Designing a minibinder for a MerR family regulator

The binder covers a largely hydrophobic surface on a MerR family transcriptional regulator from Flavobacteriales, formed by two helices and the loop between them, with charged residues along its edges.

Target sequence: MESTSLIAIEEICSGHEIEHTMILAMKEFGLIEFVKEGYVDSASLPRIEKIIRFHSELEINFEGIEVILNLLEKMDRMNNELIDLRNKLDALSE

Starting binder, 67 residues in three helices: MSENLSDAELAVEIVESALRFLETGSPEDGLELNEYVIMYELQNGIISAEEAEEKMREARERARARQ

Folding the sequences together gives this model.
């Protein structure tokens, strides 16, 4: 069932002033996935924006960007687990 | 001294510098992130010492040009 919010790659390219080949390279490397030809899930936009900033501003290649993104996501998962654990402990307080 | 950071310490520094750069956009924060990523890649055998030295030099030159 397709009910996700999609963004056309052309819109991303014009909005961030990057070439279409840049987005294709991200996909070919495996940093992003298309939901269908020429479209990504709008939830992917913050990830794509980070890739653009790291690549364009710092000249970090895709392998280095993958390192950064994997670590950021791992930290986010650990933080969510800590919040969940804290909530369970608070629920036990009386 | 940051030259002998553990993998975990280096990962923390990468995350912290990445978040700071995303917030500030400053060349100094970007350089710090790039340096930690290069150190991580070297420590984990992703790049050679020669590649790391070249990447470090280029990152530092780029940061100076943006000041």
């Amino acid at each position: 069932m397709e009910s996700t919010s999609l963004i056309a790659i052309e819109e991303i390219c014009s909005g961030h002033e990057i070439e279409h080949t840049m987005i294709l390279a991200m996909k070919e490397f495996g940093l992003i996935e298309f939901v269908k030809e020429g479209y990504v899930d709008s939830a992917s936009l913050p990830r794509i924006e980070k890739i653009i900033r790291f690549h364009s501003e710092l000249e970090i290649n895709f392998e280095g960007i993958e390192v950064i993104l994997n670590l950021l996501e791992k930290m986010d998962r650990m933080n969510n687990e800590l919040i969940d654990l804290r909530n369970k402990l608070d629920a036990l307080s009386e | 001294m940051s030259e002998n950071l553990s993998d975990a310490e280096l990962a923390v520094e990468i995350v912290e510098s990445a978040l700071r750069f995303l917030e500030t956009g400053s060349p100094e924060d970007g350089l710090e992130l790039n340096e930690y990523v290069i150190m991580y890649e070297l420590q984990n055998g992703i790049i050679s010492a020669e590649e790391a030295e070249e990447k470090m030099r280029e990152a530092r030159e780029r940061a100076r040009a943006r000041q």

The binder's first helix lies against target residues including Phe54, Leu58, Leu71 and Leu72. Its second covers Ile60, Gly64, Val67 and Ile68, and its third reaches Glu59. All structures and outcomes here come from computation, with nothing measured in an assay. Each variant is built from, and compared with, the best design so far, called the template.

What does E41D do in the binder's second helix? It is predicted to weaken binding greatly. Glu41 sits near the target's like-charged Glu63, and with aspartate the binder cannot be placed reliably. The shorter side chain may hold its charge less favorably, but that is an inference.

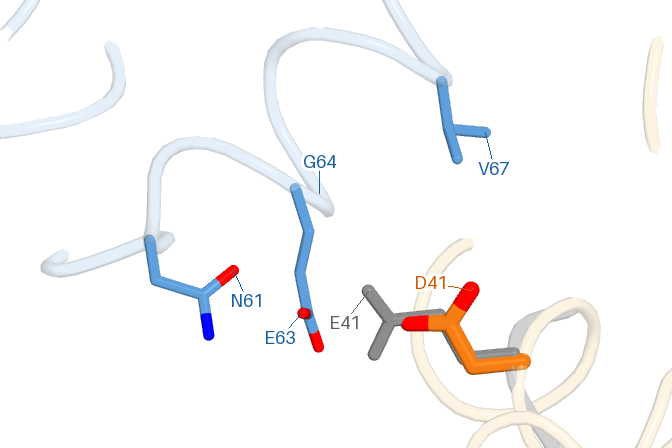
E41D overlaid on the template's pose near target Asn61, Glu63, Gly64 and Val67, with the old side chain gray, the new one orange and target residues blue. Dashes in these pictures mark polar contacts in a single prediction; some don't hold up in repeat predictions, and the text doesn't count them.

How does E58R fare in the third helix? The predicted effect is positive, and this variant becomes the template. Neither glutamate nor arginine makes a lasting contact with the target in this comparison, so the contacts leave the gain unexplained.

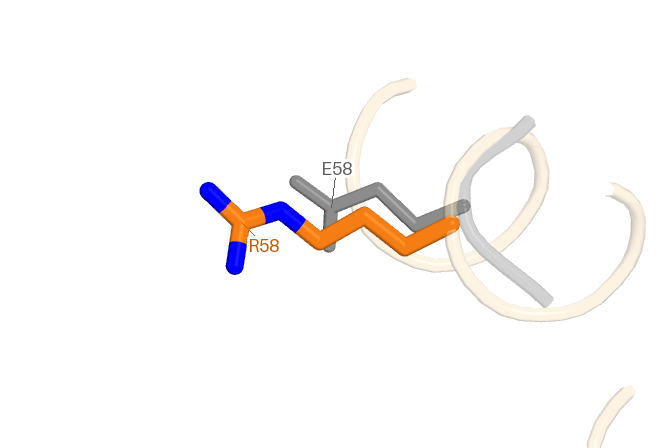
E58R, with no target residue near enough to draw.

What happens when Y40F and K55L come together? Predicted binding is about the same. Either ring at position 40, in the second helix, rests on target Val67, suggesting that the hydroxyl is dispensable. Position 55, in the third helix, gives up a glancing contact with target Asn61 and Glu63, and binder Val15 loses target Leu72. Neither swap is kept.

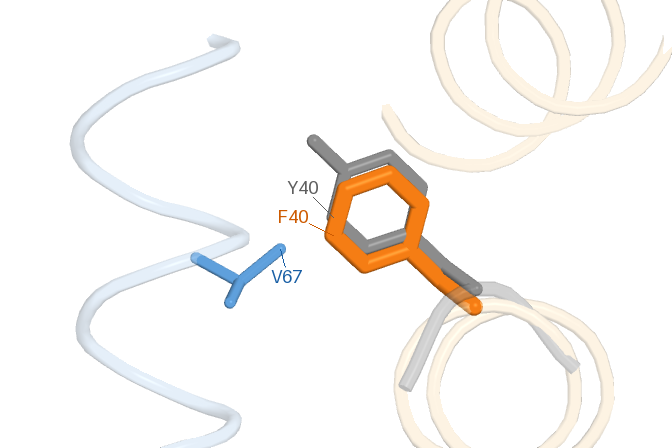
Y40F beside target Val67.

What about F21H with L33V? The pair brings a large predicted loss. In the template, Phe21 of the first helix meets target Phe54, Glu57 and Leu58, while Leu33 of the second meets Phe54 and Ile68. The variant has no dependable modelled placement. A more polar ring and a shorter side chain probably cover this hydrophobic patch poorly, though neither swap can be blamed alone.

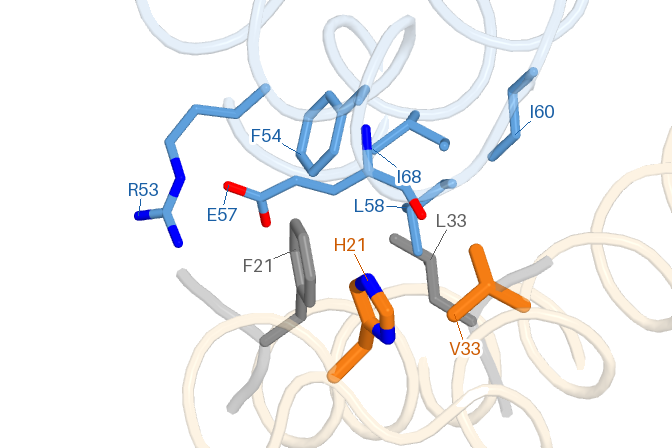
F21H and L33V among target Phe54, Glu57, Leu58 and Ile68.

Does L22I matter, in the first helix? It is predicted to weaken binding. Leu22 lies against target Lys50, Arg53 and Phe54, with a backbone hydrogen bond to Arg53. Isoleucine keeps that bond but loses the packing against Arg53. As the two side chains are isomers, shape is the likely cause.

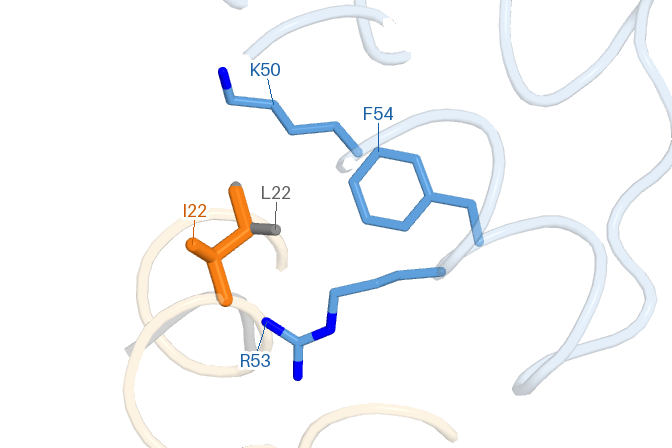
L22I beside target Lys50, Arg53 and Phe54.

How do F21Y and Y40W work in combination? The predicted effect is neutral, and the template stays. Tyr21 preserves phenylalanine's packing, adding a hydrogen bond to target Glu57 and a backbone hydrogen bond with Arg53, while Trp40 still covers target Val67. The new bonds may only repay the cost of taking polar groups out of water.

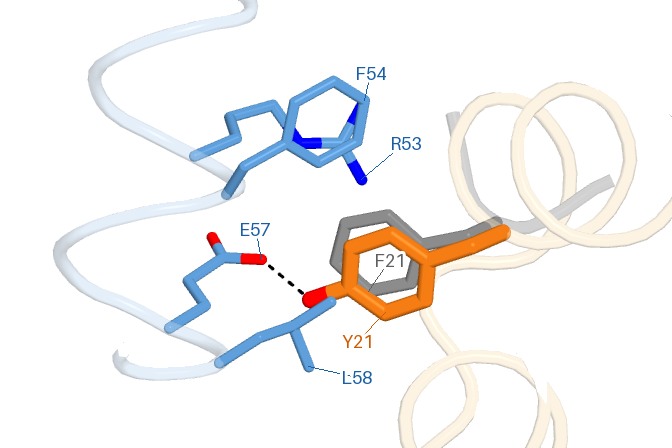
F21Y with target Arg53, Phe54, Glu57 and Leu58.

What comes of L22M? This variant is expected to be a weaker binder. Like isoleucine, methionine retains target Lys50, Phe54 and the backbone hydrogen bond, but no longer nestles against Arg53. Being hydrophobic and about leucine's size appears insufficient here.

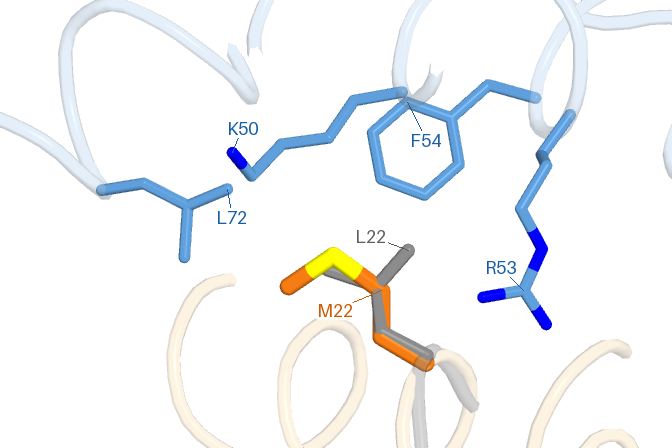
L22M near target Lys50, Arg53, Phe54 and Leu72.

Does V12I make a difference? No real change is predicted, and the swap is set aside. This first-helix position has no consistent contact with the target before or after, so the extra carbon presumably has nothing to cover.

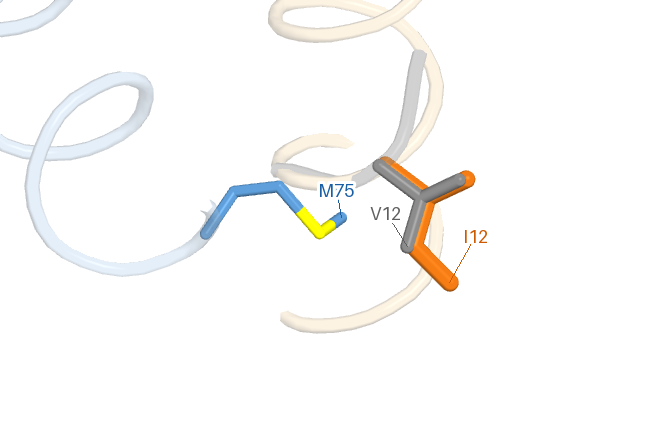
V12I near target Met75.

What does R62K do in the third helix? Predicted binding holds level, and Arg62 stays. Lysine reproduces both the packing and the salt bridge with target Glu59, which suggests that either long, positive side chain suits this acidic loop residue.

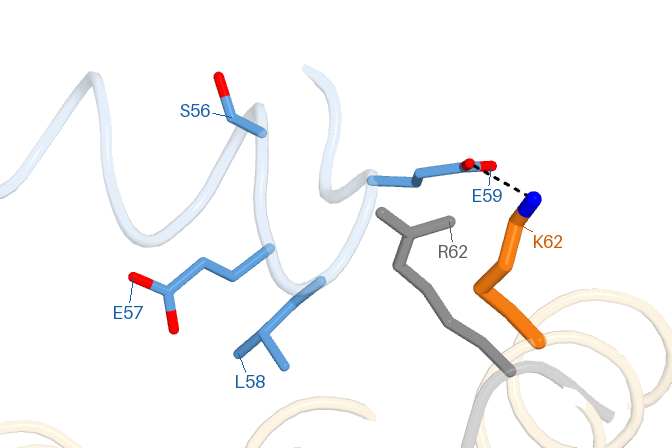
R62K beside target Glu57, Leu58 and Glu59.

How does the first helix take V15T? The variant is predicted to bind about as well, and is not adopted. Valine touches target Leu71, Leu72 and Met75, whereas the similarly shaped but polar threonine reaches only Met75. The contacts do not explain why this costs so little.

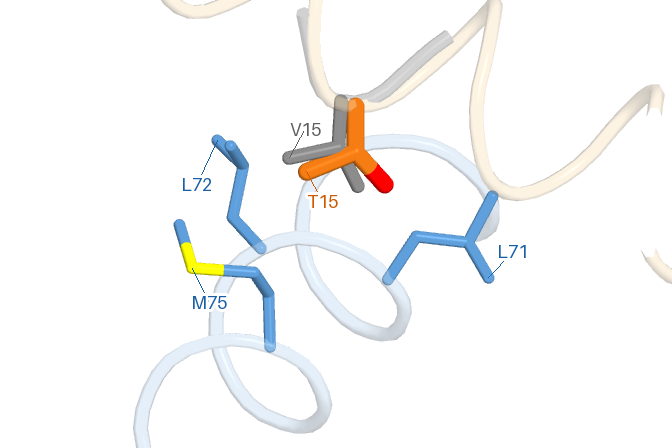
V15T facing target Leu71, Leu72 and Met75.

What is the effect of L22W? The predicted effect is strongly negative. Tryptophan keeps the contacts with target Lys50 and Arg53, including the backbone hydrogen bond, but loses Phe54. Its bulky ring probably cannot settle where leucine does. Of the side chains tried here, only leucine fits against both Arg53 and Phe54.

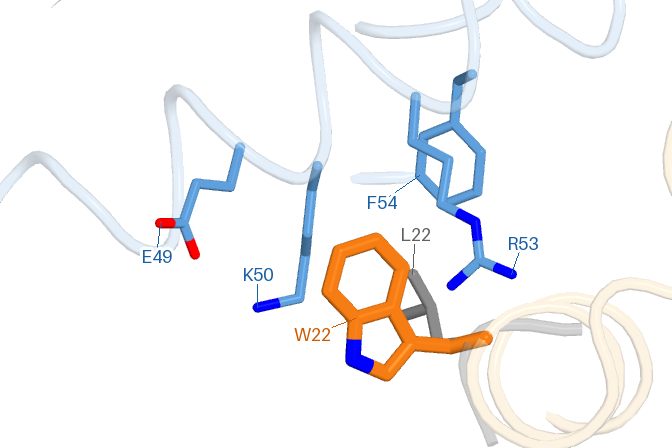
L22W among target Glu49, Lys50, Arg53 and Phe54.

What follows from pairing V15I with G25K? The variant is predicted to bind much more weakly. Ile15 holds target Leu71 and Met75 but loses Leu72. In a binder loop, Gly25 only grazes target Arg53, whereas lysine presses against it, bringing positive charges together, and binder Leu22 loses its backbone hydrogen bond to that arginine. Repulsion or the loss of glycine's flexibility could be responsible, but neither swap is tested alone.

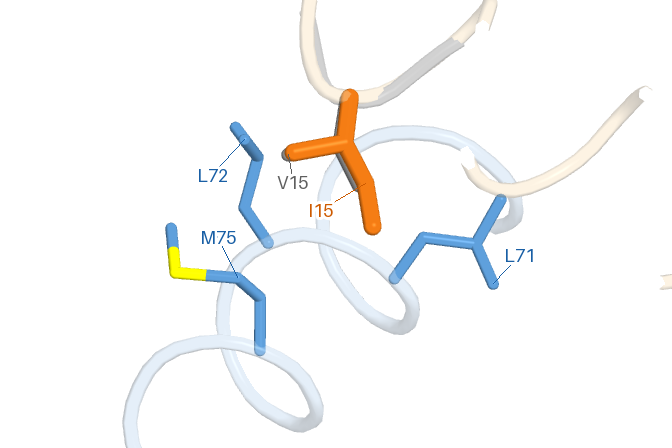
V15I facing target Leu71, Leu72 and Met75.

Does I14L alter anything? Predicted binding is essentially unchanged, so Ile14 remains. Both isomers reach from the first helix to target Ile68 and Leu71, and this spot seems less particular about branching than position 22.

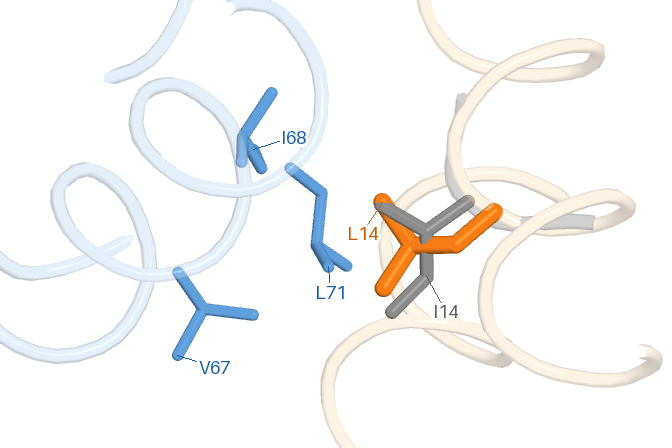
I14L beside target Val67, Ile68 and Leu71.

What about I46H, in the loop after the second helix? There is no clear predicted gain or loss, and the swap is dropped. Isoleucine leans on target Glu63, while histidine finds no stable partner, so that contact probably contributes little.

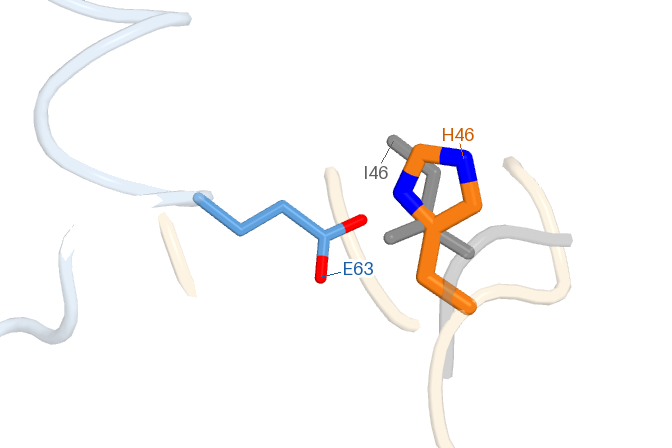
I46H near target Glu63.

How do E13Q and E41M fare together? They are predicted to strengthen binding, and both enter the template. Position 13, in the first helix, has no sustained target contact either way. In the outgoing template, Glu41 hydrogen-bonds to the backbone of target Gly64 but sits close to the negative Glu63. Methionine gives up that bond and fits against Glu63, Gly64 and Val67. Trading repulsion for packing is a plausible explanation, although Gln13 may also contribute.

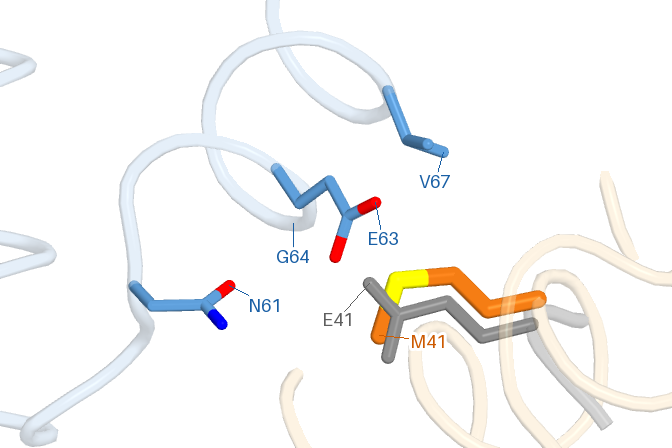
E41M among target Asn61, Glu63, Gly64 and Val67.

What does F21K do? It is predicted to weaken binding sharply. Lysine keeps target Leu58 but loses Phe54 and Glu57. Two other links present in this template also disappear: binder Asn34's hydrogen bond to the target's Leu58 backbone, and binder Arg58's salt bridge with target Glu59. Binder Ala18, Leu33 and Val37 gain contacts with target Phe54, Ile60 and Val67, respectively, yet these apparently cannot make up for the missing ring.

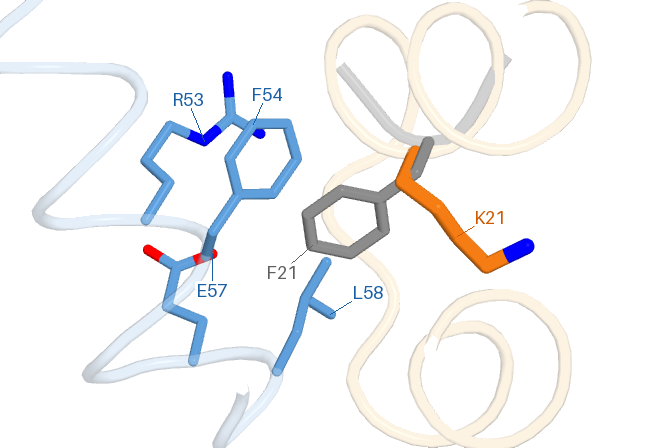
F21K with target Arg53, Phe54, Glu57 and Leu58.

What happens when F21Y accompanies M39V? Binding is expected to stay much the same, and neither swap is retained. Tyr21 rests on target Phe54 and Leu58, hydrogen-bonds to Glu57 instead of packing against it, and adds a backbone hydrogen bond with Arg53. Position 39, in the second helix, has no regular target partner with either residue. Tyrosine again looks tolerated.

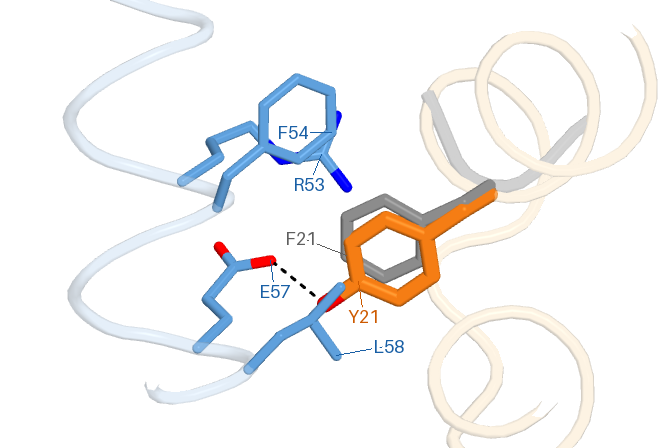
F21Y beside target Arg53, Phe54, Glu57 and Leu58.

Which design comes out best overall? It carries E13Q, E41M and E58R, has a confidently modelled interface, and is predicted to bind more tightly than the starting design.

Final sequence: MSENLSDAELAVQIVESALRFLETGSPEDGLELNEYVIMYMLQNGIISAEEAEEKMRRARERARARQ

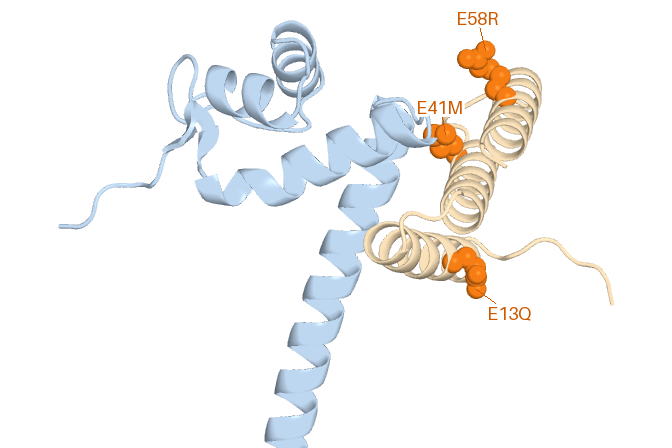
The whole final complex, with the target pale blue, the binder pale orange and side chains that differ from the start as orange spheres.

What does this target want from a binder? The predictions favor close hydrophobic cover around target Phe54, with phenylalanine or tyrosine at binder position 21 and leucine at 22, alongside Leu33. Binder Ile14, Val15, Val37 and Tyr40 extend that cover along the target helix bearing Val67, Ile68 and Leu71. There is more latitude here, with leucine tolerated at 14, threonine at 15 and other aromatic rings at 40.

At the charged edges, the predictions favor uncharged methionine at binder position 41 near target Glu63, tested only together with Gln13. Near target Glu59, they favor arginine at binder position 58 and accept arginine or lysine at 62. They argue against aspartate at 41, lysine at 21, and isoleucine, methionine or especially tryptophan at 22, as well as the pairs F21H with L33V and V15I with G25K.